# Mutating a nanobody against a DUF3107 protein

The target was a DUF3107 domain-containing protein from Thermomonosporaceae.

Target sequence: MQVRIGVQNVPKELVVDTALSADEVQDALREALSGPDGVLVLKDRRAGRIVIPAGRVGYLEISEDEQRSVGFGTQYT

Starting nanobody, numbered sequentially: QVQLQESGGGLVQPGGSLRLSCAASGSIEYLASMGWYRQAPGKQRELVAAILRSGRTKYADSVKGRFTISRDNAKNTVYLQMNSLKPEDTAVYYCTAKSYIEDGDYWGQGTQVTVSS

Predicted starting complex, target first:
Amino acid sequence: MQVRIGVQNVPKELVVDTALSADEVQDALREALSGPDGVLVLKDRRAGRIVIPAGRVGYLEISEDEQRSVGFGTQYT
Amino acid sequence: QVQLQESGGGLVQPGGSLRLSCAASGSIEYLASMGWYRQAPGKQRELVAAILRSGRTKYADSVKGRFTISRDNAKNTVYLQMNSLKPEDTAVYYCTAKSYIEDGDYWGQGTQVTVSS
């Protein structure tokens, strides 16, 4: 799954190919923002571990293939 | 680097209850999610329940209202409370975990749950 990350004051968007689901990526950011000095940590399949200070994250664009979601009706609540 | 140990399986009558436990050890700081899959003989493995690091949960439709997943952060242990058990719940139940920093999933050895009249 591809995640595009905007970092404050960095004009080039960072692109990560992660094995995590969209919900797991969103949860990772939520957890990173919940504490002081938190970091967003993701594994890119090619570049290895990506670490970004959570306070510098401007946005995540999460692209999930709809065909992967053919399973019956489960969502995190 | 992560080890998962399931316990709590067994034989139970229809309508009964069981509680499964899964203790995680090793490099557990970066676990993104934990959960349970099950596989009955001759069937494909299916998701039963999962819990995110934040505590958000999801369930297969076939177990909603009967099964509850929970987590004890101090013990790094995930539980599956299974109530109102039916013969169709008979399967090997596998604990699973996914890491932020590693490709692939971790799997336990599995624990047998048998619901028989």

All structures and binding effects here were computed, and none was measured in an experiment.

## Step 1: S33→G

With S33→G in CDR1, the modelled interface deteriorated sharply. The serine had hydrogen-bonded to and rested against E24 on a target helix, whereas the glycine variant could not be placed reliably. A polar partner for that carboxylate probably mattered.

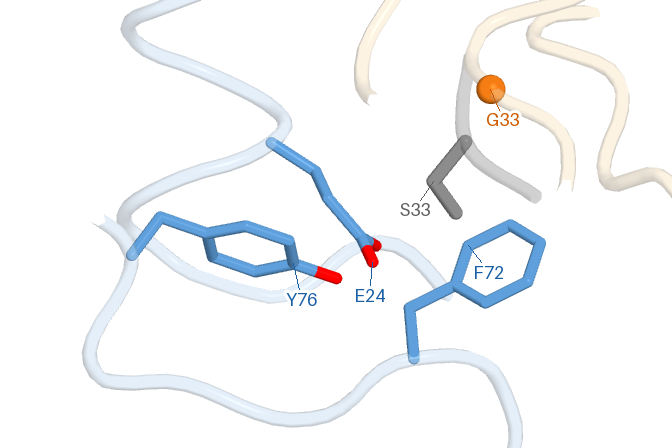
S33→G, with the old side chain in gray, the new in orange, and target E24, F72 and Y76 in blue. In every panel, a dashed line is a polar contact in that particular model; the text goes by what most predictions agree on, which may be fewer bonds.

## Step 2: S33→N and Y59→W

Pairing S33→N with Y59→W in CDR2 left predicted binding about the same. Asparagine kept the hydrogen bond to target E24 and also bonded to target Y76, suggesting that another small polar residue could serve here. Binder position 59 only grazed the target with either ring. The starting design remained the current lead.

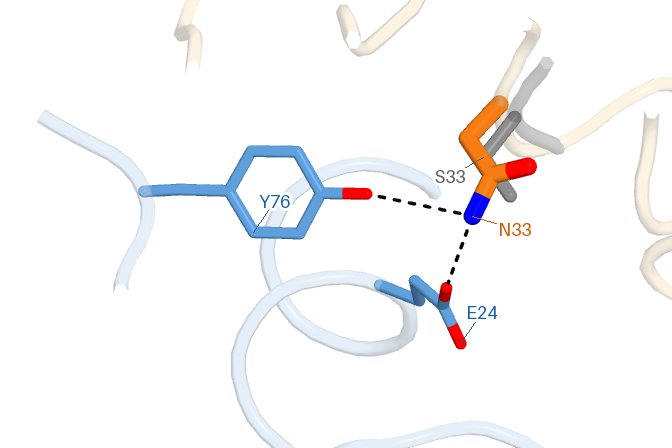
S33→N beside target E24 and Y76.

## Step 3: R53→K

The predicted effect of R53→K in CDR2 was neutral, and it was not kept. Lysine preserved the positive charge and still lay against target E31. The backbone hydrogen bond to target D27 disappeared, perhaps offset by gains such as a salt bridge between binder R56 and target D23.

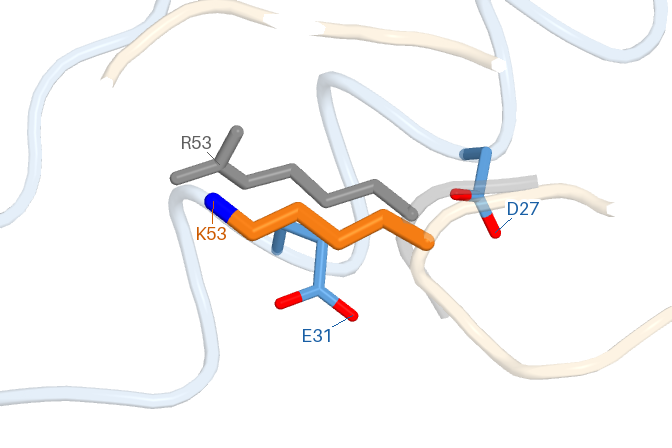
R53→K with target D27 and E31.

## Step 4: S54→I

The CDR2 mutation S54→I underperformed badly in silico. Serine had hydrogen-bonded to target D27 through both backbone and side chain, and no dependable complex emerged without it. Isoleucine has no hydroxyl and probably crowded the carboxylate with nonpolar bulk.

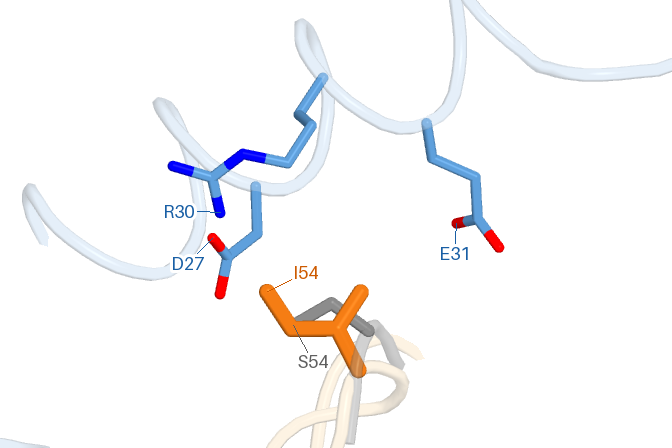
S54→I near target D27, R30 and E31.

## Step 5: R53→K and Y100→L

When R53→K was combined with Y100→L in CDR3, the modelled interface improved, and this variant became the current lead. Leucine kept the tyrosine's contact with target A28 and its backbone hydrogen bond with target K43, but gave up target L20. Binder K53 met target D27 and E31 as arginine had.

Since R53→K alone had been neutral, Y100→L probably supplied the gain, alone or through the pairing. The contacts did not show why: binder R56 gained a salt bridge to target D23, but had also done so in neutral steps.

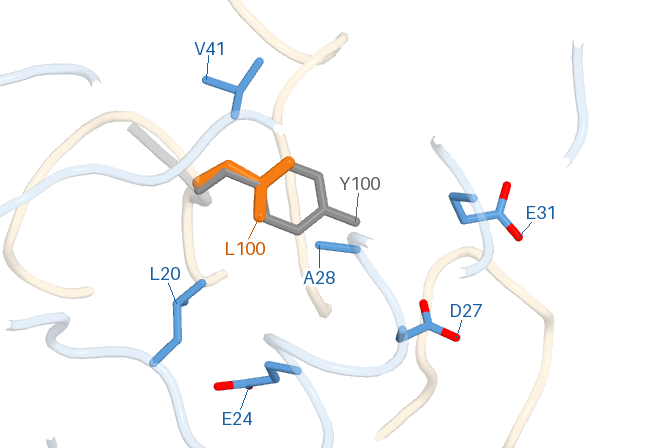
Y100→L among target L20, A28, E31 and V41.

## Step 6: L52→G

L52→G in CDR2 had a strongly negative predicted effect. Leucine had nestled against target E24, D27 and Y76, and the variant had no convincing placement. Removing the side chain likely left a hollow beside the helix.

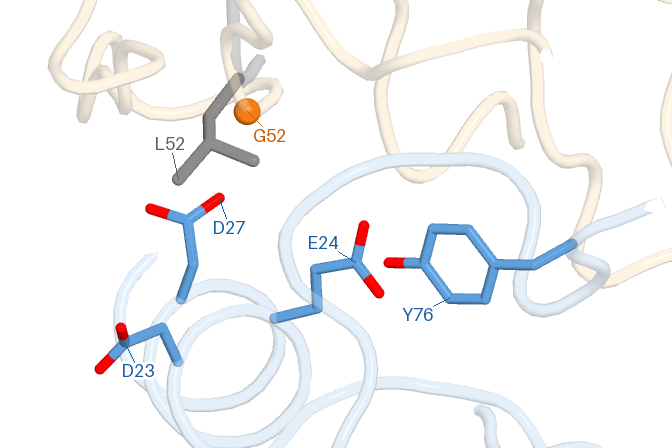
L52→G facing target D23, E24, D27 and Y76.

## Step 7: E102→Y

In silico, E102→Y in CDR3 roughly matched the current lead and was not adopted. Glutamate had only brushed target K43, and tyrosine made no lasting contact, so this side chain seemed to contribute little.

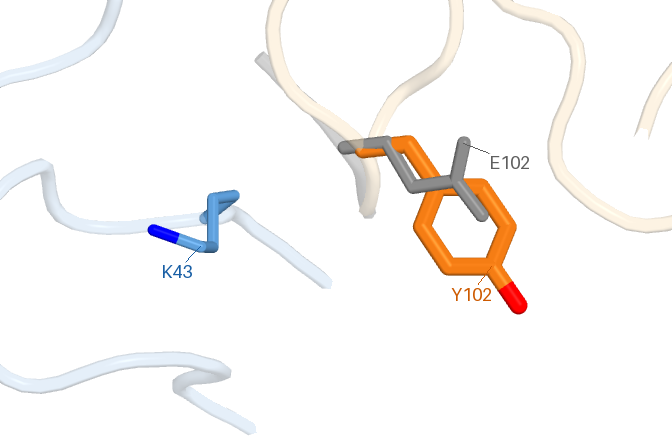
E102→Y near target K43.

## Step 8: A50→W and I101→Y

Together, A50→W in CDR2 and I101→Y in CDR3 made the modelled interface deteriorate severely. Alanine had touched target Y76, while isoleucine had leaned on target strand residues V41 and R49. The variant found no trustworthy binding mode. Either larger ring might have caused crowding, but their effects could not be separated.

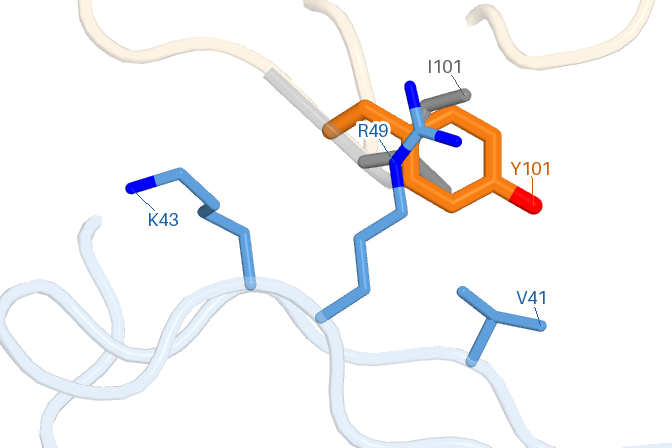
I101→Y with target V41, K43 and R49.

## Step 9: D103→G

The variant carrying D103→G in CDR3 underperformed by a wide margin in silico. Aspartate had formed a salt bridge with target K43, whereas glycine merely skimmed target A19 and K43. The lost charge pair was the likeliest cause, though a looser loop may have contributed.

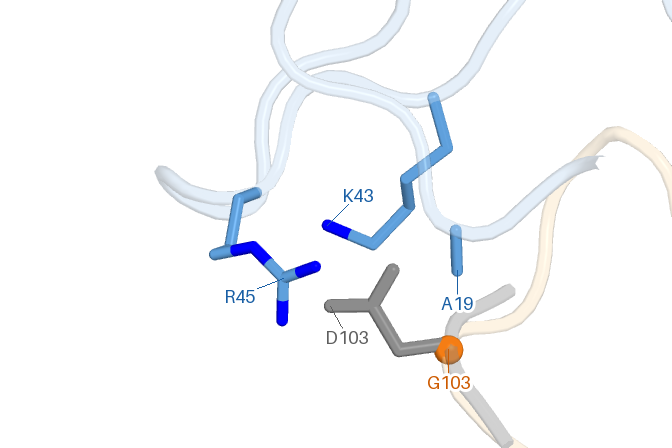
D103→G beside target A19, K43 and R45.

## Step 10: S33→V and K98→Y

For S33→V with K98→Y in CDR3, the predicted effect was heavily negative. Both original residues had engaged target E24, serine by a hydrogen bond and lysine by a salt bridge, and lysine had also touched target L20. No reliable complex was obtained. Stripping the glutamate of these partners was a plausible cause, although neither mutation was tested alone.

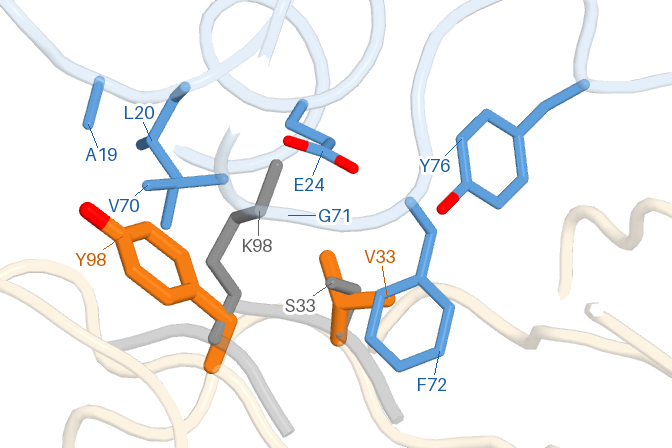
K98→Y and S33→V with target L20, E24, F72 and Y76.

## Step 11: I101→V

I101→V left the modelled interface about as good as before and was not retained. The shorter valine lost target V41 but stayed against target R49, suggesting that reaching V41 from this position was dispensable.

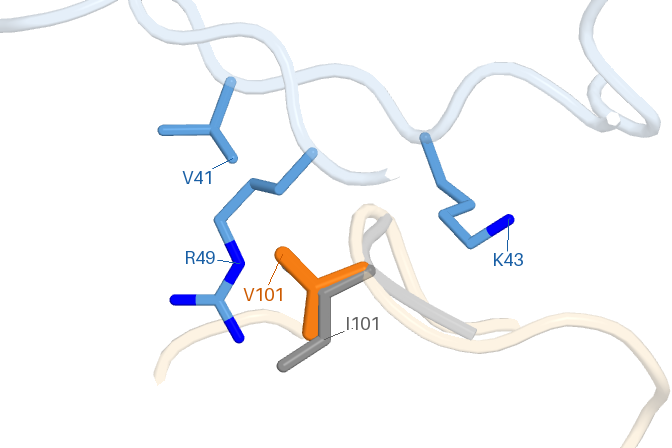
I101→V near target V41, K43 and R49.

## Step 12: K53→E and R56→P

The CDR2 pair K53→E and R56→P greatly underperformed in silico. Lysine had contacted target D27 and E31. Arginine, though near the like-charged target R30, had formed a salt bridge with target D23 and contacted target Y76 and T77. The variant's placement was uncertain. Glutamate may have been repelled by the acidic helix, or proline may have cost the salt bridge and distorted the loop.

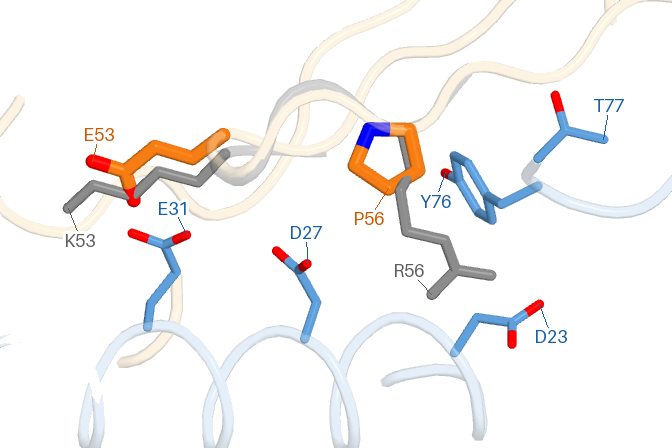
R56→P and K53→E, laid onto the earlier design's pose, with target D23, D27, E31, Y76 and T77.

## Step 13: L52→H

After L52→H, the modelled interface deteriorated steeply. Leucine's fit against target E24, D27 and Y76 gave way to a complex that could not be modelled with confidence. Given the similar result with glycine, the site appeared to need leucine's shape and nonpolar surface, which a polar ring could not supply.

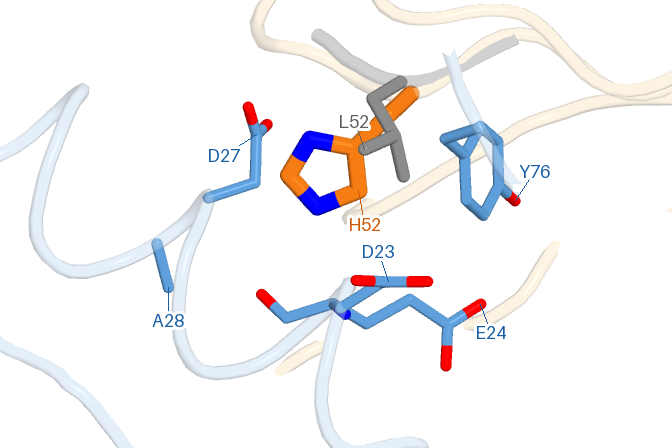
L52→H, superimposed on the earlier design's pose, with target D23, E24, D27 and Y76.

## Step 14: L100→R

L100→R made little predicted difference, and leucine stayed. Arginine preserved the contact with target A28 and the backbone bond with target K43, while reaching target L20 and forming a salt bridge with target E31. Binder K53 also paired with that glutamate. The cost of desolvating and ordering a long charged side chain may have cancelled these gains.

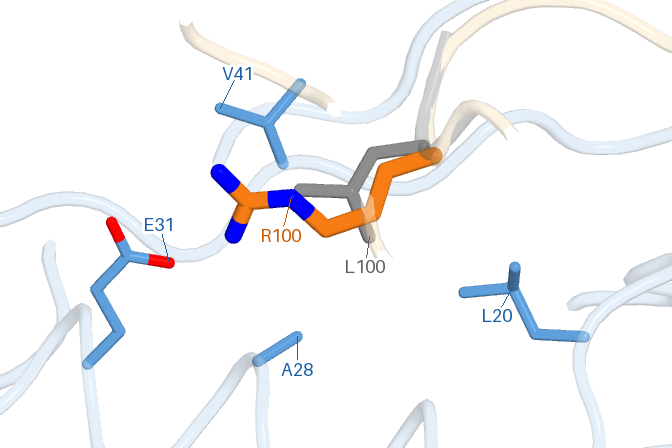
L100→R among target L20, A28, E31 and V41.

## Step 15: A32→T

A32→T in CDR1 outperformed the current lead in silico and was carried forward. Alanine had lightly touched target L20, and threonine grazed both L20 and E24 of the target. It may have filled the edge of the interface better, but such faint contacts did not establish a cause.

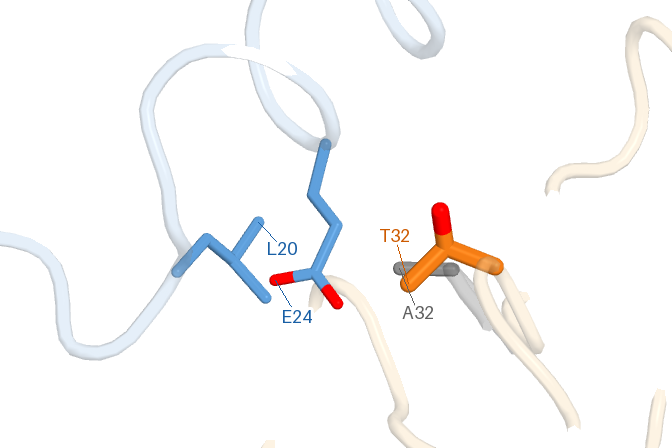
A32→T beside target L20 and E24.

## Step 16: K98→R

With K98→R, the modelled interface held roughly level, and the current lead stood. Arginine maintained the salt bridge with target E24 and traded contact with target L20 for a hydrogen bond to the backbone of target A19. Either positive side chain seemed adequate.

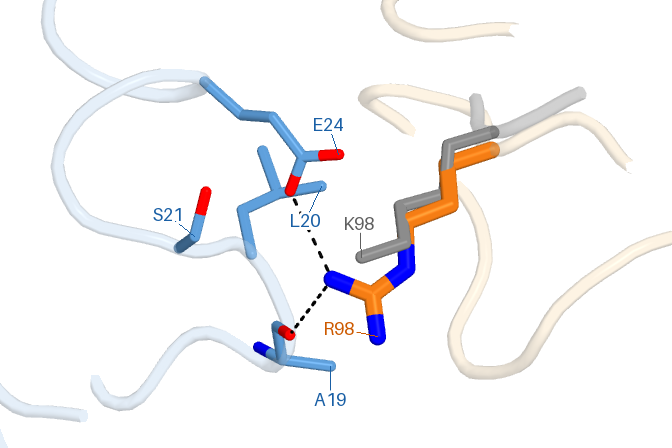
K98→R with target A19, L20, S21 and E24.

## Step 17: K98→R and D105→P

Combining K98→R with D105→P in CDR3 had an essentially neutral predicted effect, so the pair was set aside. Arginine again engaged target A19 and E24, while binder position 105 had no stable contact before or after. Binder S33, Y37 and A50 picked up target F72, and binder K58 lost target T74, without net benefit.

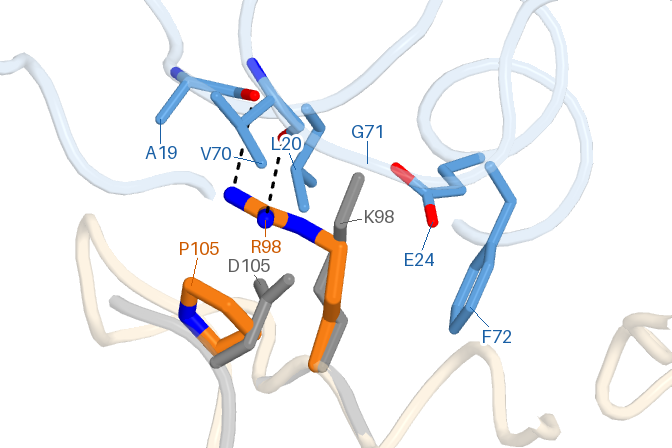
K98→R and D105→P with target A19, L20, E24 and F72.

## Step 18: G104→D and D105→P

The predicted effect of G104→D with D105→P in CDR3 was positive, and both entered the current lead. Neither position held a persistent target contact in either design. Elsewhere, binder D103 settled against target R45, and binder K58 lost target Q75.

Replacing glycine and adding proline may have steadied the loop around binder D103. The proline had brought no gain alongside K98→R, which pointed to G104→D or the combination.

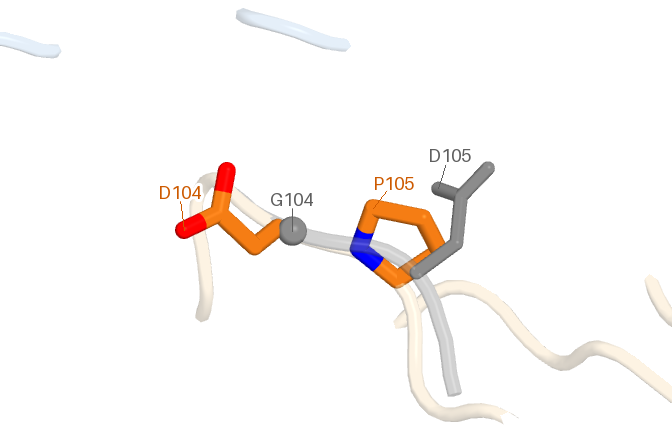
D105→P and G104→D, with no target residue near enough to draw.

## Step 19: Y30→I

Y30→I in CDR1 caused the modelled interface to deteriorate greatly. Tyrosine had rested on target V41, whereas isoleucine found no consistent partner. Binder L100 also lost its packing against target A28, as did binder D103 against target K43, and a backbone hydrogen bond gained between binder T57 and target T77 did not compensate. The ring's reach may have helped seat CDR3 as well.

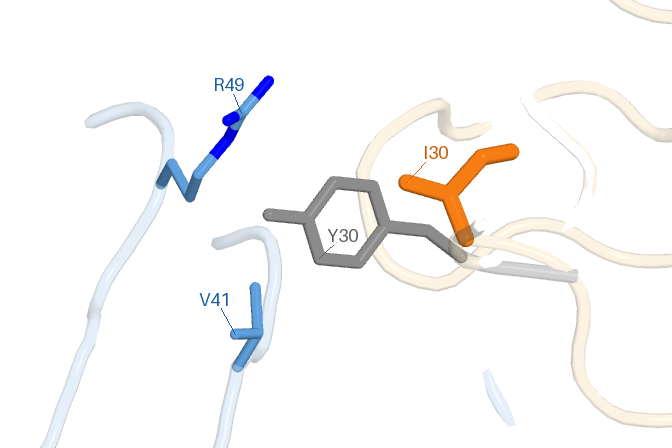
Y30→I near target V41 and R49.

## The resulting design

The best design carried A32→T, R53→K, Y100→L, G104→D and D105→P. It far outperformed the starting nanobody in silico, and its interface was predicted with confidence.

Final sequence: QVQLQESGGGLVQPGGSLRLSCAASGSIEYLTSMGWYRQAPGKQRELVAAILKSGRTKYADSVKGRFTISRDNAKNTVYLQMNSLKPEDTAVYYCTAKSLIEDDPYWGQGTQVTVSS

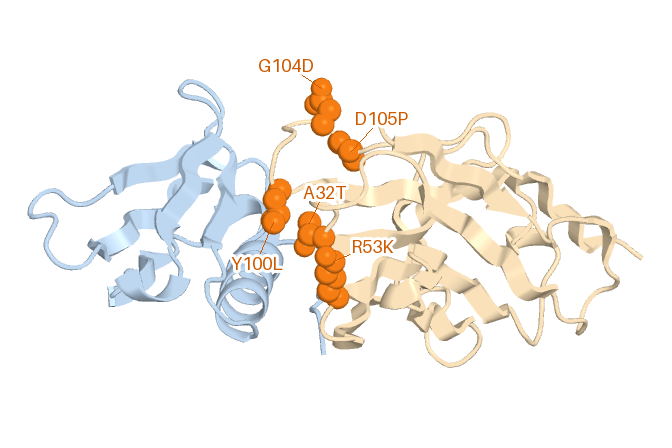
The final complex, with the target in pale blue, the binder in pale orange and the mutated side chains as orange spheres.

## What the predictions favored

Along the target's acidic helix, the predictions favored hydrogen-bonding and positive side chains around a nonpolar binder L52. Target E24 was best served by a small polar residue at binder position 33 and lysine or arginine at 98. Binder S54 met target D27, while binder K53 and R56 paired with target E31 and D23, respectively.

At the target's strands, they favored binder Y30 against target V41, an acidic binder D103 against target K43, and isoleucine or valine at binder position 101 against target R49. Binder position 100 bonded to target K43 through its backbone, with leucine or arginine apparently preferable to tyrosine. Further gains came at the binder's margins, from T32 and the D104–P105 pair.

The predictions disfavored glycine at binder positions 33, 52 and 103, histidine at 52, and isoleucine at 30 and 54. Tested only as pairs, large rings at 50 and 101, V33 with Y98, and E53 with P56 also fared poorly. Preserving the core contacts appeared to matter more than adding new ones.